Student: What surface does the binder cover on this target, a Pbp/gobp family protein from sand flies (Phlebotominae)?

The target: MKSLVFLILFVTLSWASDIEDCAKETKLSDEELARFQKDDLTSEDPTAHCFVKCLLAKKNFFDDAGLPKKEVIAPYLRGLNPDKDVKEIMADCLKLIAEDGSGSCLTTYMRYKCSIQKGLVVLS

The starting binder: SELERELRELSRLMMELMRLIEQFQRAQEIEERLEQQPENPEESERRQRRLRRIRRTMRRLIKAIIRVQLQILRVRRKIRRILENQ

Co-folded model of the target and the binder:
């Protein structure tokens, strides 16, 4: 019984996913994790902005300079959103650039929020 | 105990995640078959309605999967805190 409990705990506690890896990397708080779970994209916390960028980086969306790779992003979004005008939505949302630059976490968060508000499924 | 309750919740969530992934995989198979069917005028509208329906289902499943993954993380954090306080 104790051995089985420890094995279950070890396996469940050691299982890593992109979500867990990114939450650890950014030190995302429980409050911000709950906010993201509810699709509440109103966070001003930089850790939440970078959490979103980390998740998207796992999809290979960024080049070495941290800028979006449209040739990767567009087919991915078209596959998830075959009934949406992905080209137009991307054009609109990529225009958003925060004051700290096009490669910043905040810029990515704003673009993600824009995409969600326009009805795209972005994460899978 | 509190730990036992959280472990049962974690187990439930992991089983739910697996069920959702299986449902998504089955939906992908249906979409692929519908995309491969020969298109003719009389069947094209019915095929497109079925494609729209299965794609809505797939999008709902993706959102559900992400929500469950986030909840699993929240429960794992609770478990870790309980273990660290012992």
């Amino acid at each position: 019984m104790k051995s089985l409990v420890f094995l279950i705990l070890f396996v469940t506690l050691s299982w890593a996913s992109d979500i867990e890896d990114c939450a650890k990397e950014t030190k995302l708080s429980d409050e911000e994790l709950a906010r993201f779970q509810k699709d509440d994209l109103t966070s001003e916390d930089p850790t939440a902005h970078c959490f979103v960028k980390c998740l998207l980086a796992k999809k290979n969306f960024f080049d070495d300079a941290g800028l979006p790779k449209k040739e990767v992003i567009a087919p991915y979004l078209r596959g998830l959103n075959p009934d949406k005008d992905v080209k137009e939505i991307m054009a609109d949302c990529l225009k958003l650039i925060a004051e700290d630059g096009s490669g910043s976490c905040l810029t990515t968060y704003m673009r993600y929020k824009c995409s969600i508000q326009k009805g795209l499924v972005v994460l899978s | 105990s509190e730990l036992e309750r959280e472990l049962r919740e974690l187990s439930r969530l992991m089983m739910e995640l697996m069920r959702l992934i299986e449902q998504f995989q089955r939906a992908q198979e249906i979409e692929e078959r519908l995309e491969q069917q020969p298109e003719n005028p009389e069947e094209s509208e019915r095929r497109q309605r079925r494609l729209r329906r299965i794609r809505r289902t797939m999008r709902r499943l993706i959102k559900a999967i992400i929500r469950v993954q986030l909840q699993i993380l929240r429960v794992r954090r609770k478990i870790r805190r309980i273990l660290e306080n012992q």

Tutor: The binder's second helix lies across a greasy patch that includes the target's Ile19, Leu33 and Phe36, bordered by Glu20, Asp30 and Gln37. All structures and outcomes here are computed, not measured, and real binding may differ.

Student: Will L70A/L73I let the binder engage the target more strongly?

Tutor: No, far less strongly, the model predicts. Binder Leu70 rests on target Ile19, Phe36 and Gln37, and Leu73 on Ile19, Glu20 and Leu33. The mutant has no reliable pose, perhaps because shrinking one leucine and reshaping the other hollows out this contact.

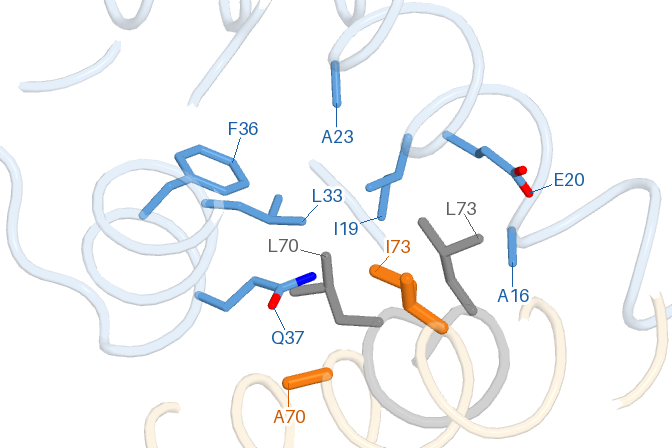
L70A/L73I near target Ile19, Leu33 and Phe36, with old side chains gray, new ones orange and target residues blue. Each close-up shows one of several predicted models, with close polar atoms joined by dashes; the text follows the consensus of the predictions, so the two can differ.

Student: Does R67H/R76I raise, lower or preserve binding?

Tutor: It sharply lowers predicted binding, leaving the placement uncertain. Binder Arg67 makes a backbone hydrogen bond with target Gln37, and Arg76 a salt bridge with Glu20. Losing positive charge beside an acidic surface is a plausible cause.

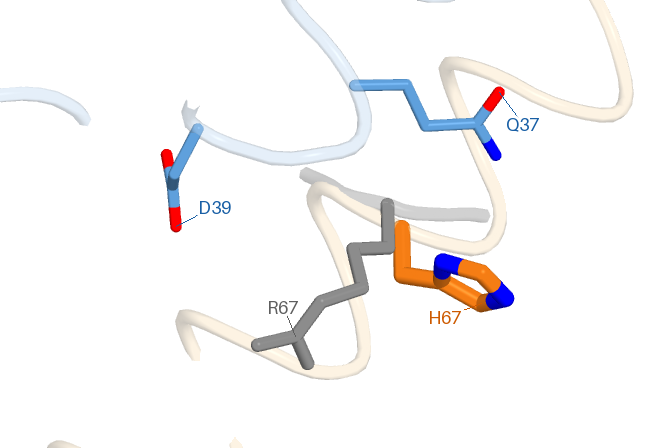
R67H laid onto the earlier pose, near target Gln37 and Asp39.

Student: Would one expect E22I/R67K to bind less well than the running best?

Tutor: No, better binding is predicted, and both changes stay. Binder Lys67 keeps the bond with target Gln37 and adds a salt bridge to Asp39, while Ile22, in the first helix, grazes target Ile8. The bridge may help, but neither change is tested alone.

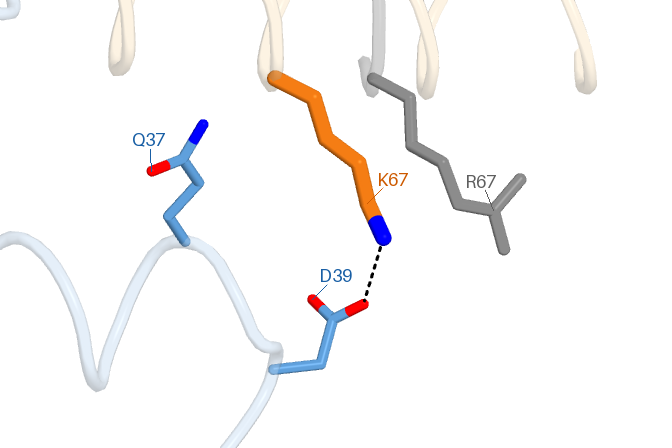
R67K beside target Gln37 and Asp39.

Student: Does L17P/R55M leave binding better or worse?

Tutor: Worse, by prediction. Binder Met55 lies on target Pro82 as arginine does, but Pro17 loses the leucine's light touch on target Thr12, and binder Gln69 leaves Ile19. Proline may distort the first helix.

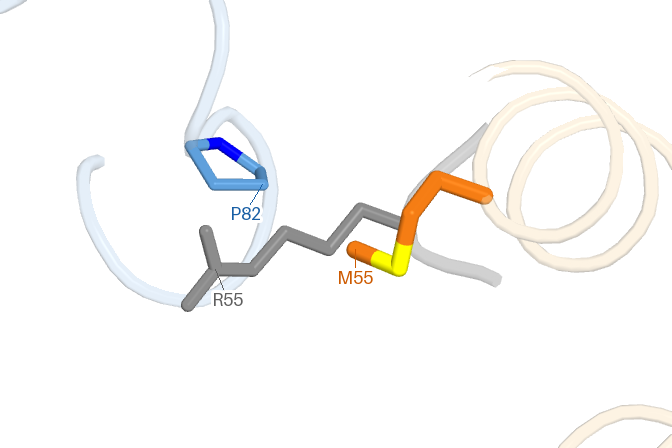
R55M against target Pro82.

Student: Does M18Y/F24I/R76H/R77L do anything to binding?

Tutor: Yes, it is expected to weaken it greatly, with no dependable pose. In the running best, binder Met18 touches target Ile8, Phe24 has no steady partner, and Arg76 pairs with Glu20. Arg77 pairs with Asp30, rests on Leu33 and bonds to the backbone of Leu28 and Ser29. Removing both arginines is the likeliest cause.

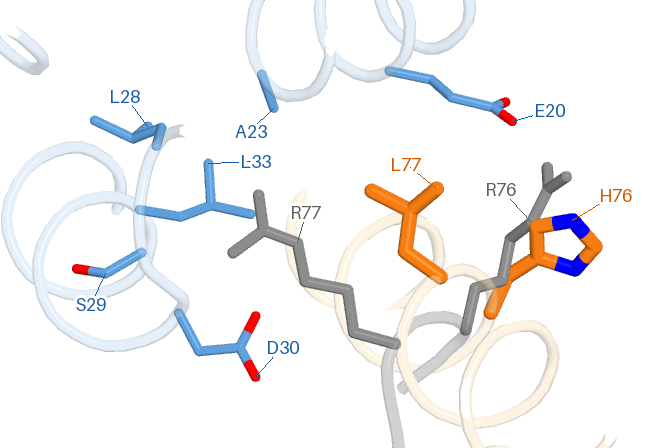
R76H/R77L near target Glu20, Leu28, Ser29, Asp30 and Leu33.

Student: Would M18F/I66T be preferred over the running best?

Tutor: No, the running best is predicted to bind far better. Binder Phe18 loses methionine's contact with target Ile8. Ile66 sits against target Ser124, whereas Thr66 only brushes it, Trp15 and Leu123. A small polar residue probably fills this space poorly, although binder Gln69 gains a hydrogen bond to Trp15.

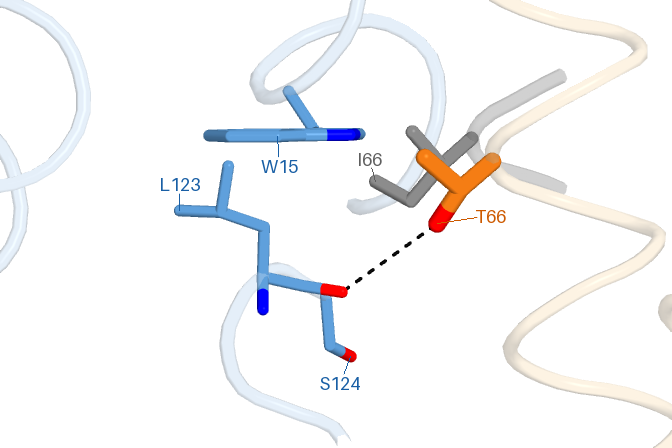
I66T among target Trp15, Leu123 and Ser124.

Student: Will L70Y/Q71L make the binder engage more strongly?

Tutor: No, much less strongly in the prediction, which finds no convincing pose. Binder Leu71 cannot make glutamine's hydrogen bond to target Gln37, and Tyr70 may be too bulky for leucine's place against Ile19 and Phe36.

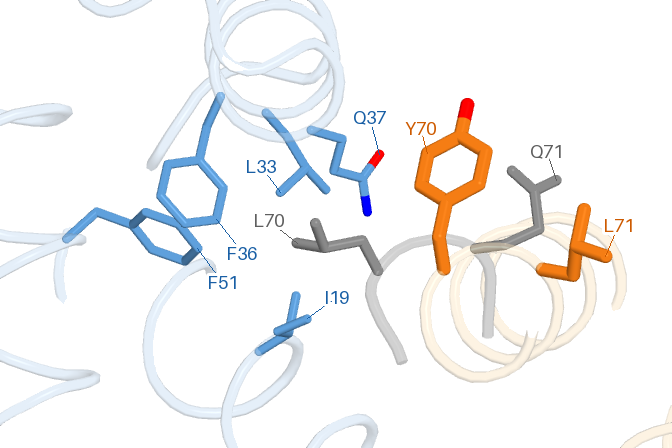
L70Y/Q71L near target Ile19, Phe36 and Gln37.

Student: Does K67R/R74Q raise, lower or preserve binding?

Tutor: It lowers computed binding. Binder Arg67 keeps the bridge to target Asp39, and Gln74 still lies on Leu33 and Ala34. However, binder positions 67, 71 and 74 all lose their hydrogen bonds with Gln37, apparently with little compensation.

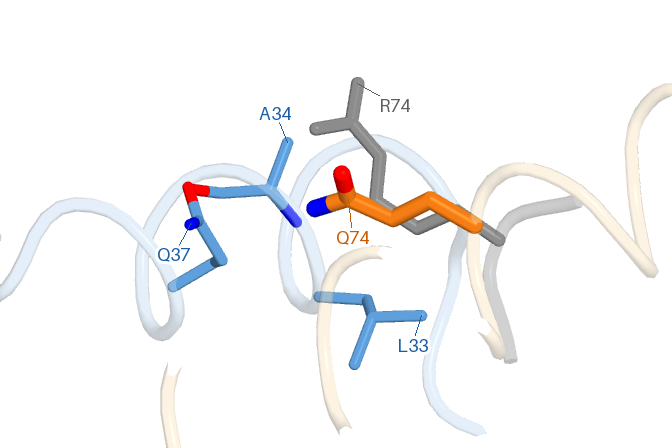
R74Q beside target Leu33, Ala34 and Gln37.

Student: Is E32D/R74L predicted to bind less well than the running best?

Tutor: No, stronger binding is predicted, and this becomes the running best. Binder position 32 has no steady contact either way. Leu74 covers target Asp30 as well as Leu33 and Ala34, although the hydrogen bonds from binder positions 71 and 74 to Gln37 disappear. Those bonds seem dispensable when a nonpolar side chain packs well here.

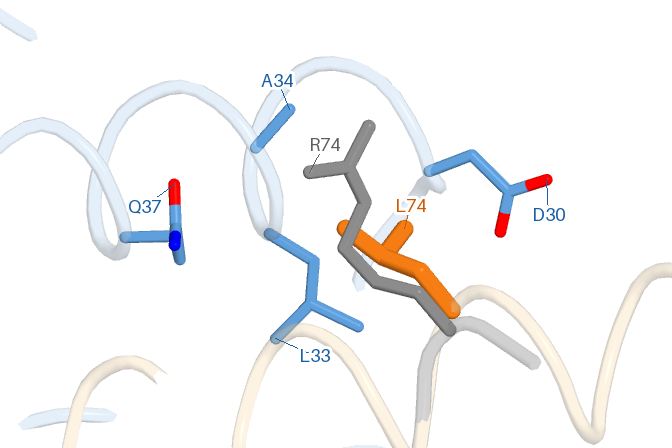
R74L against target Asp30, Leu33, Ala34 and Gln37.

Student: Is binding better or worse with I66R?

Tutor: Far worse, the model says, with no settled pose. Binder Ile66 now nestles among target Trp15, Leu123 and Ser124. This lone change suggests that the largely nonpolar site cannot accommodate a charge.

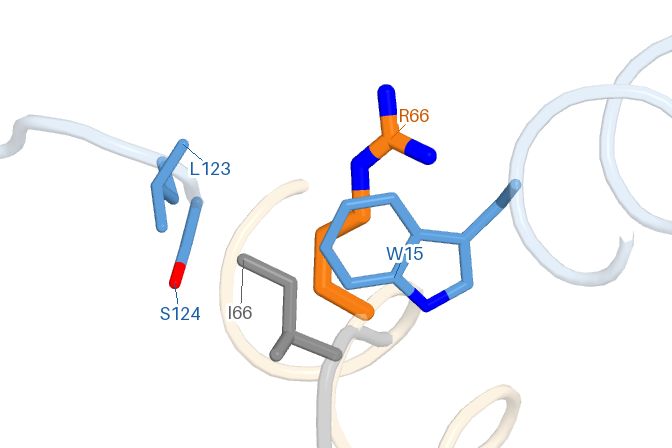
I66R near target Trp15, Leu123 and Ser124.

Student: Does K67M/Q69R affect binding at all?

Tutor: Yes, predicted binding weakens greatly, and no pose is trustworthy. Binder Met67 cannot keep lysine's bridge to target Asp39, and Arg69 brings a charge where glutamine lies on Trp15 and Ile19. Either could be responsible.

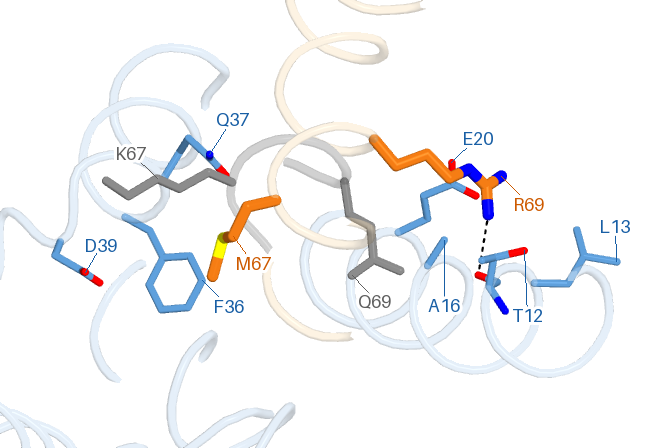
K67M/Q69R near target Ala16, Glu20, Gln37 and Asp39.

Student: Would L70Y alone be preferred?

Tutor: No, the running best is expected to bind far better. Even with binder Gln71 retained, tyrosine leaves no reliable pose. Its ring and hydroxyl probably do not fit against target Ile19, Phe36 and Gln37.

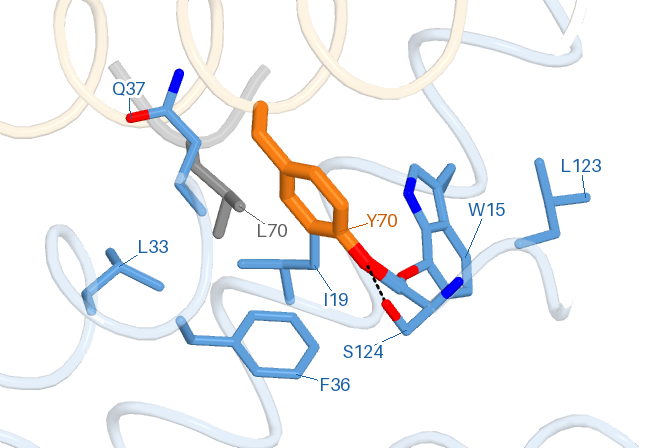
L70Y near target Ile19, Phe36 and Gln37.

Student: Will L17V/I62F/K63N/R80N strengthen engagement?

Tutor: No, modelled binding is far weaker, and the binder shifts. Its Phe62 trades target Val121 for Val11 and Thr12, keeping Ser124. Val17 loses Thr12, Asn63 skims Ser124 instead of Val121, and position 80 stays free. Binder Arg55 also leaves Pro82, and Gln69 leaves Trp15 and Ile19. The larger ring may force the move.

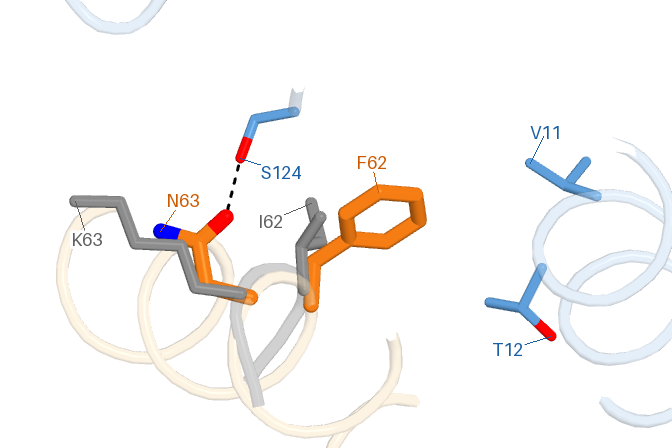
I62F/K63N near target Val11, Thr12 and Ser124, with the old binder laid onto the new pose.

Student: Does R76F/R77Q raise, lower or preserve binding?

Tutor: It lowers it steeply in the prediction, with no credible pose. Neither new binder residue can form the arginines' salt bridges to target Glu20 and Asp30, which suggests at least one bridge matters.

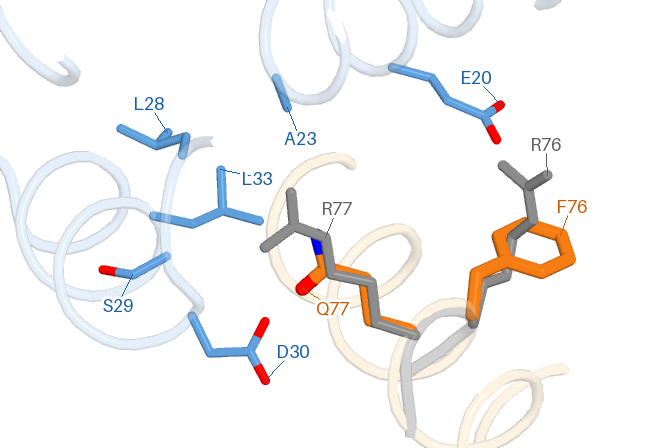
R76F/R77Q laid onto the earlier pose, near target Glu20, Asp30 and Leu33.

Student: Would one expect R59S/Q69Y to bind less well?

Tutor: Yes, much weaker binding is predicted. Binder Ser59 gives up arginine's bridge to target Asp83 and its contact with Val121, bonding to the Leu80 backbone instead. Tyr69 keeps Ile19 but swaps Trp15 for Ala16. Binder Arg56 takes over the bridge, so the contacts do not readily explain so large a drop.

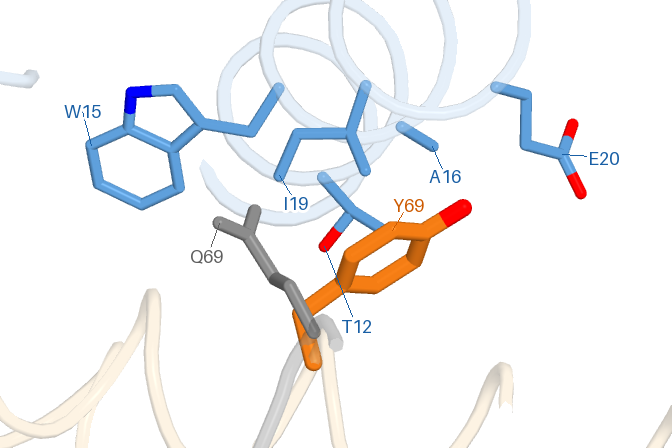
Q69Y near target Trp15, Ala16 and Ile19.

Student: Does L17R/L74V/R76K/R81L leave binding better or worse?

Tutor: Far worse, as computed, and the placement is uncertain. The binder's Leu17 on target Thr12 becomes charged, Leu74 on Leu33 shrinks, and Arg81's bridge to Asp30 becomes impossible. Lys76 keeps the charge facing Glu20, but its effect cannot be separated from the others.

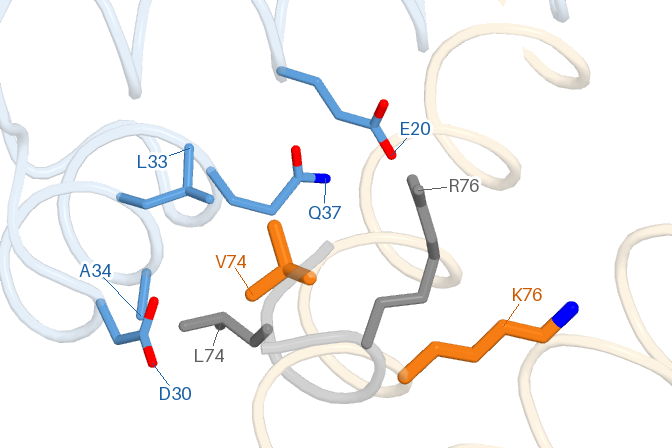
L74V/R76K near target Glu20, Asp30, Leu33 and Ala34.

Student: Does L70I do anything to binding?

Tutor: Yes, it is predicted to strengthen it, and it is kept. Binder Ile70 adds target Leu33 to leucine's contacts with Ile19, Phe36 and Gln37. Binder Gln71 regains its hydrogen bond to Gln37, though Lys67 loses its Asp39 bridge. With size unchanged, the different branching presumably fits better.

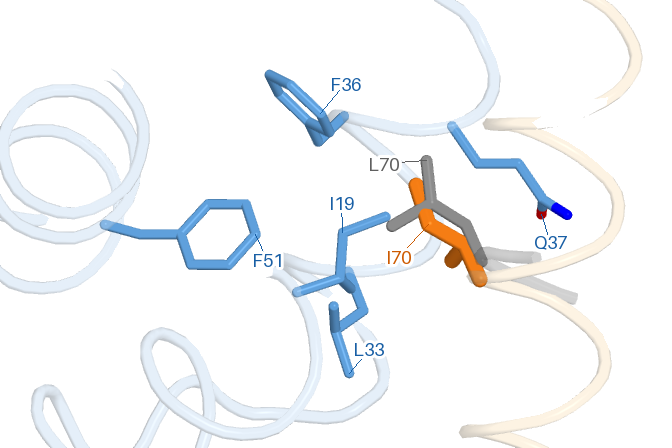
L70I among target Ile19, Leu33, Phe36 and Gln37.

Student: Would R26E/I66F/V68T/Q69I be preferred over the running best?

Tutor: Yes, it is expected to bind better, and all four changes stay. Binder Phe66 reaches target Trp15, Ile19, Phe36 and Leu123, where isoleucine here meets only Leu123, while Ile70 withdraws from Ile19 and Phe36. Ile69 loses glutamine's bond to the Trp15 backbone but covers Trp15, Ala16 and Ile19. Positions 26 and 68 make no steady contact, so broader nonpolar packing is the likely gain, though no change is isolated.

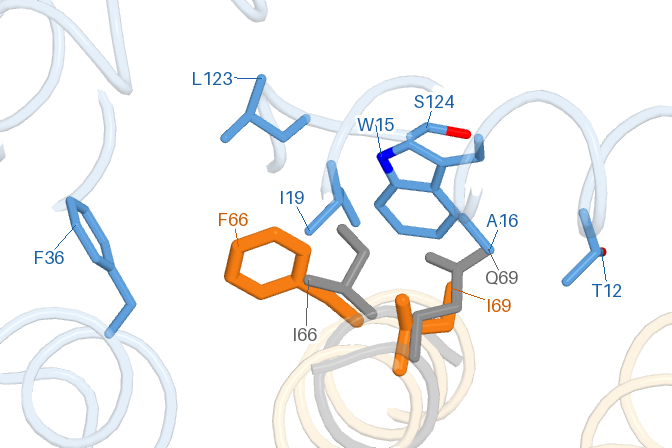
I66F/Q69I against target Trp15, Ala16, Ile19, Phe36 and Leu123.

Student: Which design is best overall?

Tutor: That last mutant, which has a confidently modelled interface and far better predicted binding than the start. It carries E22I/R26E/E32D/I66F/R67K/V68T/Q69I/L70I/R74L.

Its sequence: SELERELRELSRLMMELMRLIIQFQEAQEIEDRLEQQPENPEESERRQRRLRRIRRTMRRLIKAIFKTIIQILLVRRKIRRILENQ

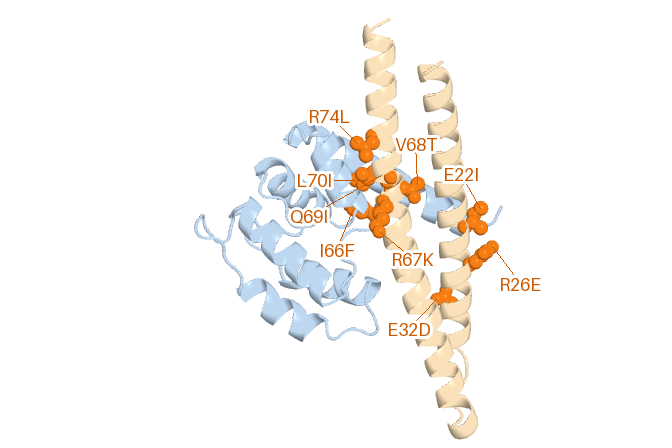
The final complex, with the target pale blue, the binder pale orange and side chains that differ from the start as orange spheres.

Student: So what does this target want from a binder?

Tutor: The predictions favor a nonpolar stripe along the binder's second helix: Phe66 and Ile69 over target Trp15 and Ile19, then Ile70, Leu73 and Leu74 around Leu33. They also favor positive charges at its edge, with Lys67 facing Asp39, Arg76 facing Glu20, and Arg77 and Arg81 facing Asp30.

They argue most directly against arginine at binder position 66 and tyrosine at 70. Less certainly, since the changes come in groups, they disfavor shrinking the stripe's side chains, removing those edge charges, or putting proline in the first helix.